Scientist: The target is a bacterial ASCH domain-containing protein: MPALNFKKQFAPKVESGEKRQTIRACREDGKNPHPGQTLYLYTGMRTKSCRKLREETCRESLPVYMDAQENGMVDVFIGGDLLSSADVEKLAVADGFDSSDEFIKFFSCCLPFKGYLILW

The starting design is a 76-residue minibinder: QVDALAVLDSIRVEDVREFFPKGTDERLRRRKREFRAELERKGIEGAFRELGRRREFRFLNHQLRRRVREAERAAQ

A model of the two together, with the target as the first chain:
């Protein structure tokens, strides 16, 4: 039963319904959410301030891959499709970041990134 | 020193299938064959440069580059 924790900076947008997606690394057990599963969205998990934000139904789960080119530019793949710079900007904003630069910086310590884009 | 063709051949379609829509195996095999031809024709640096510019090969270019570097470290 997938429970997803959100950092305090994203929790308000998740609770309001403004943020309807998240990107997560592949689980070690290989169990990622799939369409139709109930998602339990929390903030403060494993703390005394743990609070449920929403219950949602997973609409889609798409593979994500990110890696840096030799020149340092980061490529983002969704479902095997390389995103344009404009599409990375749209993805970043939908994911709760202010810009693609913030989005890339957030993931740059985790390259190569392998995970899923979970939509609800 | 590092046999880039052997490294490329070690990248199996089933190892990367999870990153692509279902039904893409034959397309991935074709892209791998074309990548191989460029390695034979231009050598490793030429192939990385050429295929790094082409969107349809960018994924395989990332996979090959990482594996070649790992093989180079192991060979020292």
């Amino acid at each position: 039963m997938p429970a997803l924790n959100f950092k305090k900076q994203f929790a308000p947008k998740v609770e309001s319904g403004e943020k309807r997606q998240t990107i997560r690394a592949c689980r070690e057990d290989g169990k990622n959410p799939h369409p139709g599963q109930t998602l339990y969205l929390y903030t403060g998990m494993r703390t005394k301030s743990c609070r449920k934000l929403r219950e949602e139904t997973c609409r889609e789960s798409l593979p994500v891959y990110m890696d840096a080119q030799e020149n340092g530019m980061v490529d983002v793949f969704i479902g095997g499709d390389l995103l344009s710079s404009a599409d990375v900007e749209k993805l970043a904003v939908a994911d709760g970041f202010d810009s693609s630069d913030e989005f890339i910086k957030f993931f740059s310590c985790c390259l190569p990134f392998k995970g899923y884009l979970i939509l609800w | 020193q590092v046999d880039a063709l052997a490294v490329l051949d070690s990248i199996r379609v089933e190892d990367v299938r999870e990153f692509f829509p279902k039904g893409t195996d034959e397309r991935l095999r074709r892209r791998k064959r074309e990548f191989r031809a460029e390695l034979e024709r231009k050598g490793i640096e030429g192939a990385f440069r050429e295929l790094g510019r082409r969107r349809e090969f960018r994924f395989l270019n990332h996979q090959l580059r990482r594996r070649v570097r790992e093989a180079e470290r192991a060979a020292q």

Where does it sit?

Colleague: On target strands bearing Tyr65, Asp67, Asp75, Phe77 and Lys114, and on nearby loops that include Glu70, Gly80 and Leu82. All the structures and outcomes we discuss are computed predictions, unverified by measurement.

Scientist: The binder's Arg58, in helix 5, forms a salt bridge with target Asp75 and rests against Phe77 and Leu82. Is the R58E variant going to bind worse?

Colleague: Yes, it is predicted to be far worse, with no reliable placement on the target. Glutamate probably turns the attraction to Asp75 into repulsion.

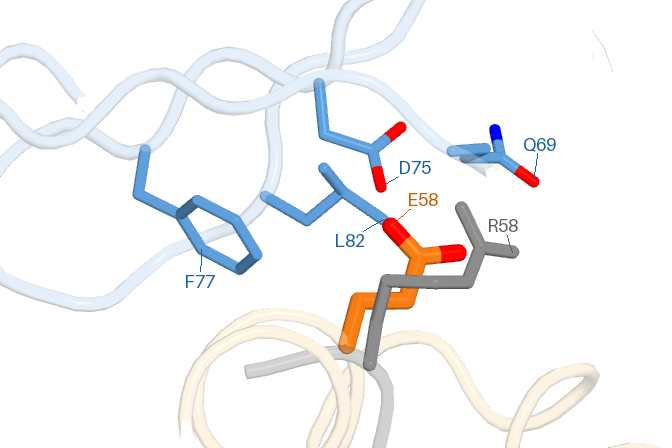
R58E overlaid on the earlier pose, with the old side chain gray, the new one orange, and target Gln69, Asp75, Phe77 and Leu82 blue. In every panel, a dashed line is a polar contact in that particular model; only those that persist from model to model count as bonds in the text.

Scientist: Take F20W, R58E, H62Y and Q63Y together. Besides Arg58's contacts, binder Phe20 touches target Gly80, while His62 and Gln63 hydrogen-bond to target Asp75 and Tyr65, respectively. Good idea or bad idea?

Colleague: Bad idea; predicted binding drops sharply, and no dependable pose emerges. R58E alone does that, so we learn little about the larger aromatic rings.

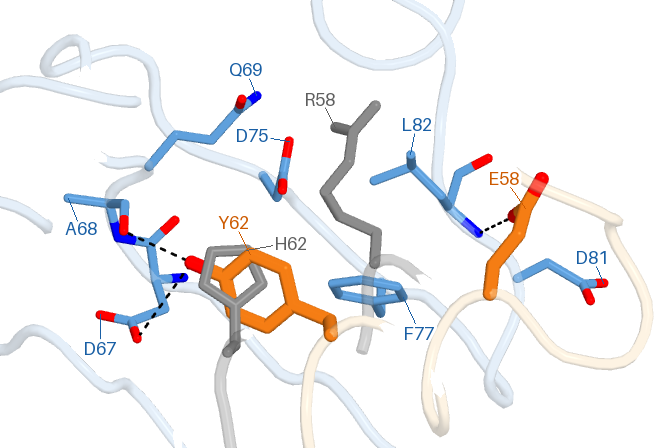
H62Y and R58E near target Asp67, Asp75, Phe77 and Leu82.

Scientist: Binder Glu18, in helix 2, pairs with target Lys114, and Phe59, in helix 5, lies against target Tyr65 and Phe77. What happens to affinity with E18R and F59L?

Colleague: Predicted affinity falls. Arg18 loses the salt bridge and only grazes target Cys26, Pro63 and Tyr116, while Leu59 still reaches both rings. Binder His62 gains contact with Tyr65, and Phe20 leaves target Gly80. Either the reversed charge or the smaller side chain could be responsible.

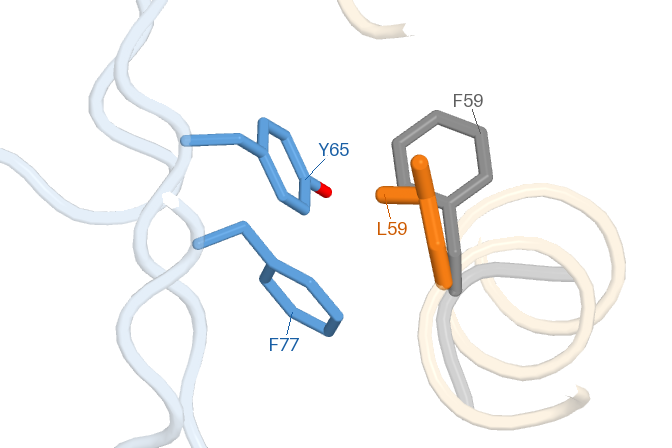
F59L beside target Tyr65 and Phe77.

Scientist: Were the binder to carry R58K and F59I, changing its partners for target Asp75 and those two rings, how would it fare?

Colleague: Likely far worse than the starting design, with no convincing docking. Preserving charge and hydrophobicity seems insufficient, though this pair cannot separate the two effects.

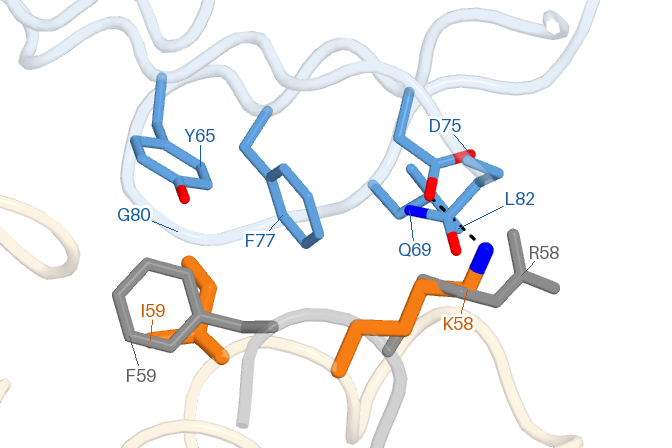
R58K and F59I near target Tyr65, Asp75, Phe77 and Leu82.

Scientist: R58Y puts a ring where arginine meets target Asp75, Phe77 and Leu82. Will that bind worse?

Colleague: Yes, far worse in the prediction, and its position is uncertain. Tyrosine could in principle cover the hydrophobic residues, but it has no positive charge to offer Asp75.

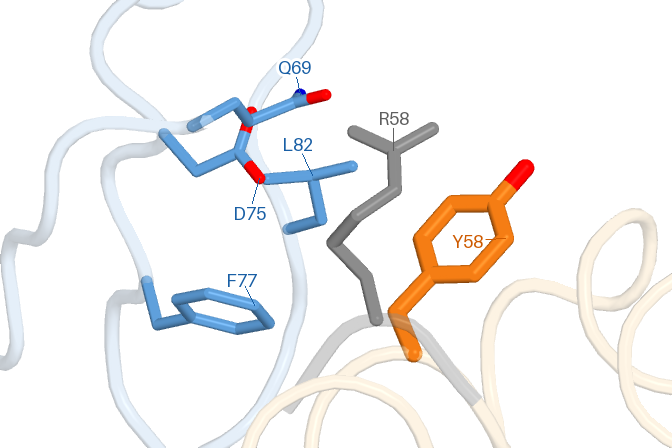
R58Y overlaid on the earlier pose, near target Asp75, Phe77 and Leu82.

Scientist: And R58K alone, keeping the positive charge that faces target Asp75: good idea or bad?

Colleague: Bad; modelled binding drops steeply, again without a settled pose. Charge alone apparently is not enough. Arginine's longer reach and flat guanidinium group may let it bond to Asp75 while lying against Phe77, which lysine would struggle to do.

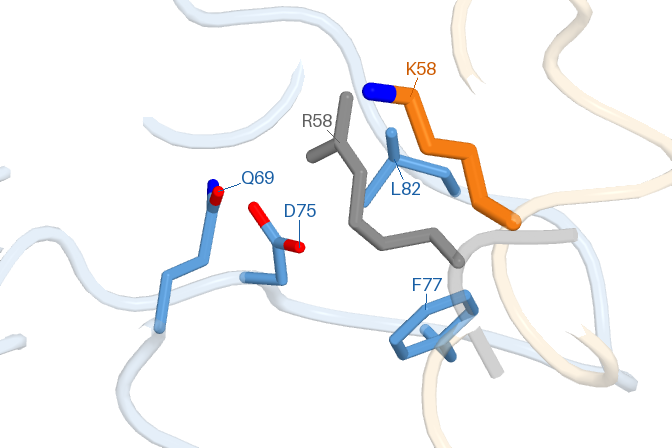
R58K overlaid on the earlier pose, near target Asp75, Phe77 and Leu82.

Scientist: Binder Phe19, in helix 2, contacts target Tyr65 and Lys114 and shares a backbone hydrogen bond with Gly80. What does F19T do to affinity?

Colleague: Computed affinity falls. Thr19 keeps the backbone bond but loses the other contacts, although binder His62 now touches Tyr65. Threonine is probably too short and polar to cover that ring and the hydrocarbon stem of Lys114.

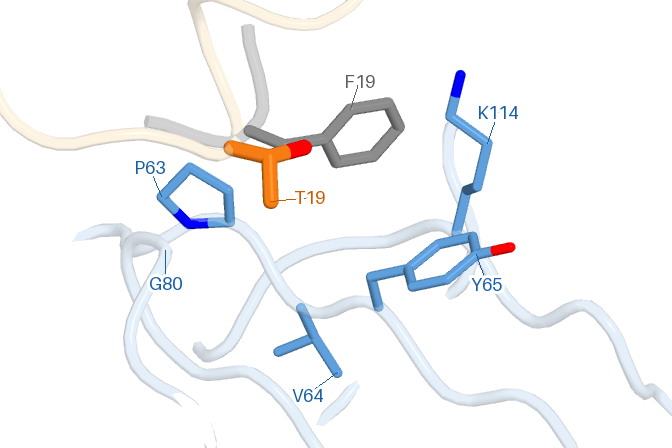
F19T near target Pro63, Tyr65, Gly80 and Lys114.

Scientist: Consider F19L, F20M, L51A and R66N. Phe19 has those same contacts, loop residue Phe20 touches target Gly80, and Leu51 in helix 4 has no steady target partner. Arg66 in helix 5 pairs with target Asp67 and touches Pro112. How would this fare?

Colleague: Likely better than the start, so it becomes the current lead, with all four substitutions. Leu19 retains Tyr65 and Lys114 without the backbone bond, Met20 touches Gly80, and Asn66 hydrogen-bonds to Asp67. Binder His62 also gains Tyr65. The aliphatic side chains may fit more comfortably, but no single substitution can take the credit.

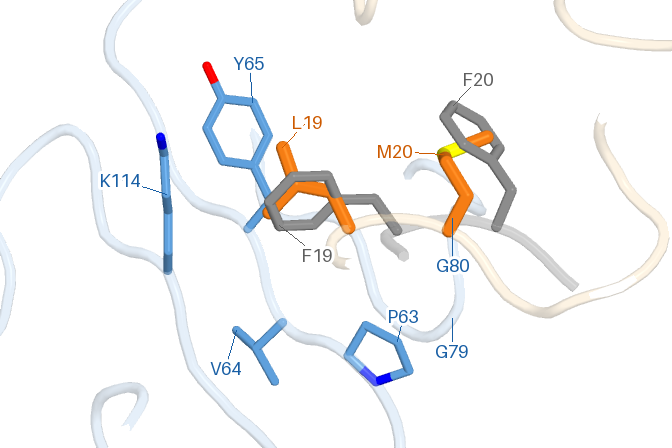
F19L and F20M near target Tyr65, Gly79, Gly80 and Lys114.

Scientist: In that lead, Arg27 of helix 3 brushes target Asp81, and Gln63 hydrogen-bonds to target Tyr65. Is a variant with R27Y and Q63I going to bind worse?

Colleague: Yes, it is expected to be far worse, with no trustworthy arrangement. Isoleucine's side chain cannot make the hydrogen bond, and tyrosine removes a positive charge near Asp81. Either loss may matter.

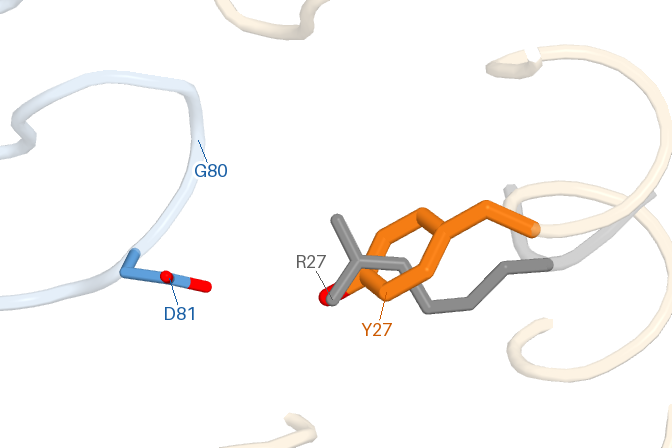
R27Y beside target Gly80 and Asp81.

Scientist: Binder Phe59 meets target Tyr65 and Phe77, while binder Arg65, further along helix 5, touches target Glu70 and bonds to the Ala68 backbone. F59W with R65Y: good idea or bad?

Colleague: Bad idea; predicted binding drops a long way, leaving the pose unresolved. Tryptophan may crowd the target's rings, or tyrosine may suit the acidic loop less than arginine does.

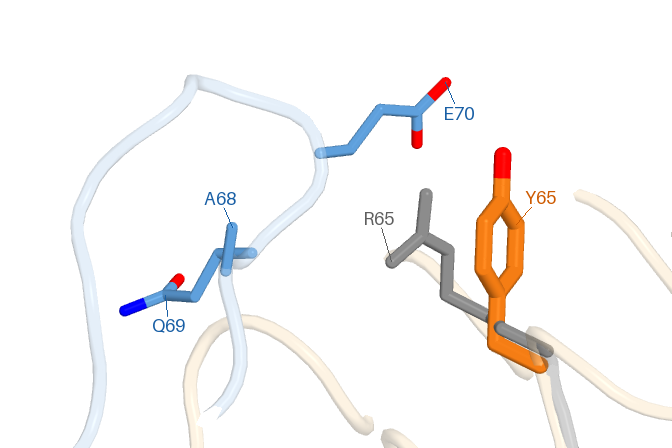
R65Y overlaid on the earlier pose, near target Ala68, Gln69 and Glu70.

Scientist: What happens with M20S and Q63M, replacing the methionine against target Gly80 and the glutamine bonded to target Tyr65?

Colleague: Predicted affinity falls. Ser20 only skims Gly79 and Gly80, and Met63 finds no steady partner. Binder Leu19 recovers the backbone bond to Gly80, and binder Pro21 meets target Pro63, but these gains apparently do not offset the losses.

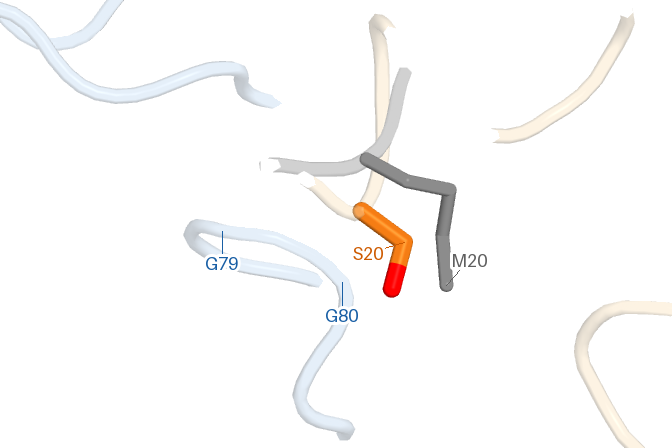
M20S beside target Gly79 and Gly80.

Scientist: Binder Leu19 rests on target Tyr65 and Lys114. Were it changed by L19M, how would the design compare with the current lead?

Colleague: Likely better, and Met19 is carried forward. It keeps both contacts, while neighbouring Glu18 regains its salt bridge with Lys114. A longer, flexible hydrophobic chain may follow this surface more closely, which also fits the poorer result for threonine.

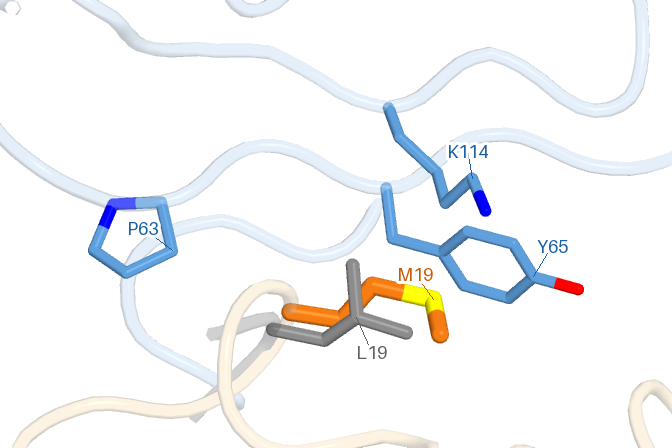
L19M near target Pro63, Tyr65 and Lys114.

Scientist: Now take M20L, P21K, R58K and R65L. The original residues contact target Gly80, Gly79, Asp75 and Glu70, respectively. Is this variant going to bind worse?

Colleague: Yes, far worse by prediction, with no clear docking position. R58K is already very costly alone, so it could explain this regardless of the other substitutions.

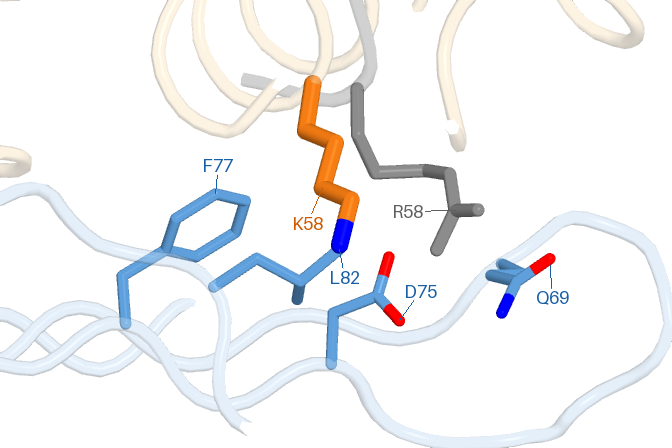
R58K overlaid on the earlier pose, near target Gln69, Asp75, Phe77 and Leu82.

Scientist: What about M19Q, R58Y, Q63F and R65K? Binder Met19 and Gln63 both meet target Tyr65, Arg58 pairs with target Asp75, and Arg65 reaches target Ala68 and Glu70. Good idea or bad?

Colleague: Bad; computed binding drops heavily, and the contacts cannot be read reliably. R58Y is the obvious suspect, given its effect alone, though the others may contribute.

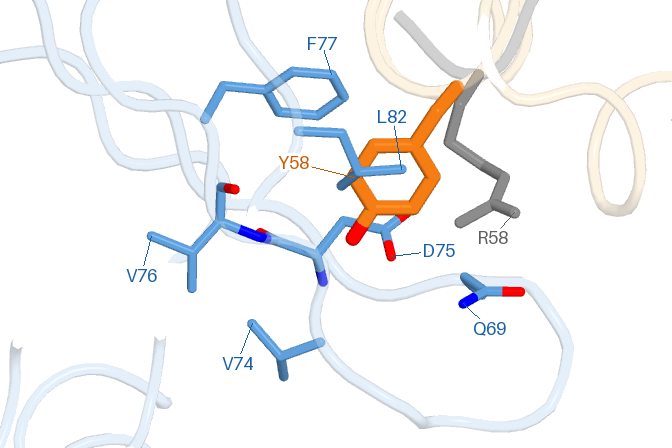
R58Y overlaid on the earlier pose, near target Val74, Asp75, Phe77 and Leu82.

Scientist: What happens to affinity with M20S, P21N, R58Y and Q63W? Those positions currently meet target Gly80, Gly79, Asp75 and Tyr65, in that order.

Colleague: Modelled affinity falls sharply, and no credible pose appears. Losing Arg58 is probably sufficient. Replacing proline might also loosen the binder's loop, but this variant cannot establish that.

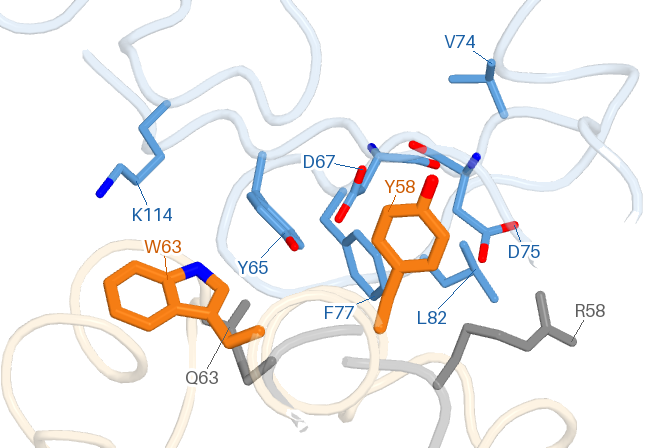
R58Y and Q63W overlaid on the earlier pose, near target Tyr65, Asp67, Asp75 and Phe77.

Scientist: In helix 5, Arg55 lies against target Leu82 and bonds to its backbone. His62 bonds to target Asp75 amid Tyr65, Asp67, Ala68, Gln69 and Phe77. How would a binder carrying R55Y and H62I fare?

Colleague: Likely far worse than the current lead, with its placement in doubt. Isoleucine lacks histidine's flat ring and hydrogen-bonding nitrogens, and tyrosine may miss the Leu82 backbone. Their separate costs are unknown.

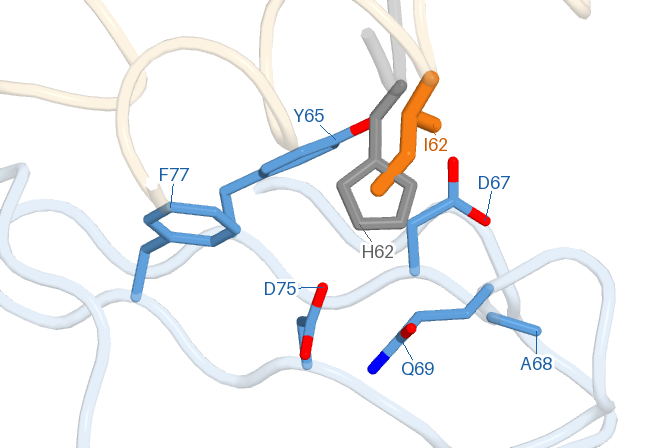
H62I overlaid on the earlier pose, near target Tyr65, Asp67, Asp75 and Phe77.

Scientist: E18V and R55M replace the binder's partners for target Lys114 and the Leu82 backbone. Will that variant bind worse?

Colleague: Yes, the prediction is far worse, without a well-defined complex. Neither new side chain can reproduce the old polar bond. Both variants that replace Arg55 fare poorly, which suggests it matters, although neither isolates it.

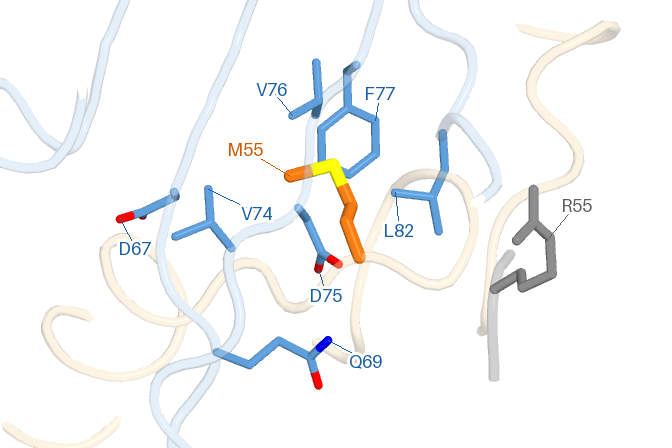
R55M overlaid on the earlier pose, with target Asp75, Phe77 and Leu82.

Scientist: Binder Asp25 and Arg31 sit in helix 3, and neither touches the target steadily. D25P with R31Y: good idea or bad?

Colleague: Good idea; predicted affinity rises, and both join the current lead. Neither new residue makes steady contact. Elsewhere, binder Glu18 trades its Lys114 salt bridge for a hydrogen bond and packing with target Tyr116, and Met19 gains target Pro63. Binder His62 and Arg65 lose their contacts with target Ala68. These shifts do not clearly explain the gain; an effect on the binder's own shape is possible.

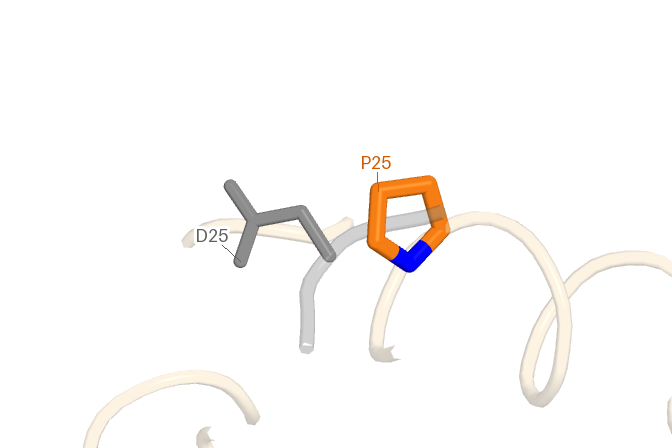
D25P in the binder, with no target residue close enough to draw.

Scientist: What happens with A4V, M20R, F59Y and N66R? Ala4 in helix 1 has no steady target contact. Met20 touches target Gly80, Phe59 meets target Tyr65 and Phe77, and Asn66 hydrogen-bonds to target Tyr65 and Asp67.

Colleague: Predicted affinity falls steeply, with no secure pose, so the current lead stands. An added hydroxyl at position 59 or a charge at position 20 might disturb close packing, but the four effects cannot be separated.

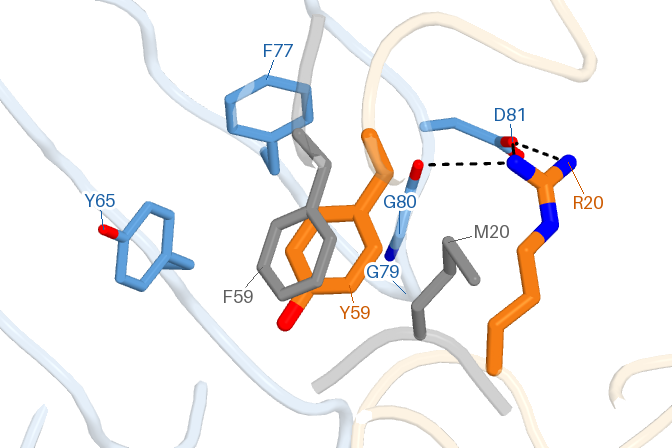
F59Y and M20R near target Tyr65, Phe77, Gly80 and Asp81.

Scientist: Which design comes out best overall?

Colleague: The one carrying F19M, F20M, D25P, R31Y, L51A and R66N relative to the start: QVDALAVLDSIRVEDVREMMPKGTPERLRRYKREFRAELERKGIEGAFREAGRRREFRFLNHQLRNRVREAERAAQ

It is predicted to bind far better than the starting design, and its interface is modelled with confidence.

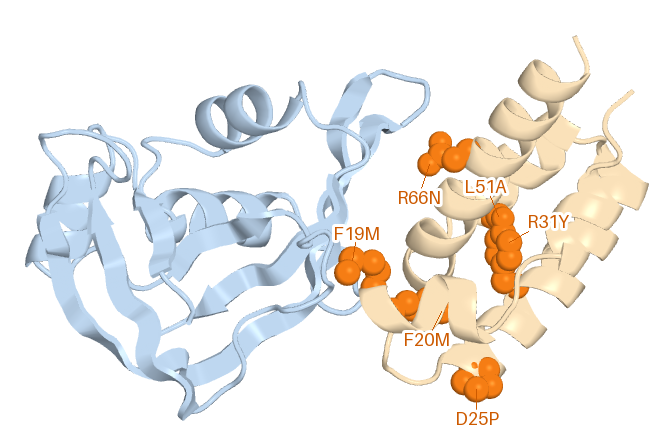
The whole final complex, with the target pale blue, the binder pale orange, and side chains that differ from the start as orange spheres.

Scientist: So what does this target want from a binder?

Colleague: The predictions favor a helix that covers the target's Tyr65 and Phe77 while bonding to the acidic residues around them. The clearest preference is for arginine at binder position 58, opposite target Asp75. Beside it, the best design keeps Phe59 against both rings, His62 bonded to Asp75, Gln63 to Tyr65, and Arg55 to the target's Leu82 backbone. Those four change only in combinations, so their individual importance is less certain. Further along, binder Asn66 bonds to target Tyr65 and Asp67, and binder Arg65 and Arg69 pair with target Glu70.

At the second patch, the predictions favor a sizeable hydrophobic residue at binder position 19, with methionine ahead of leucine. It covers target Pro63, Tyr65, Lys114 and Tyr116. Around it, binder Glu18 bonds to Tyr116, Met20 and Pro21 lie along the target's Gly79 and Gly80 loop, and Arg27 pairs with target Asp81.

They argue against replacing Arg58, even with lysine, and against a short polar residue at position 19. More tentatively, they discourage reshaping Phe59 or exchanging helix 5's hydrogen-bonding side chains for hydrophobic or bulky aromatic ones.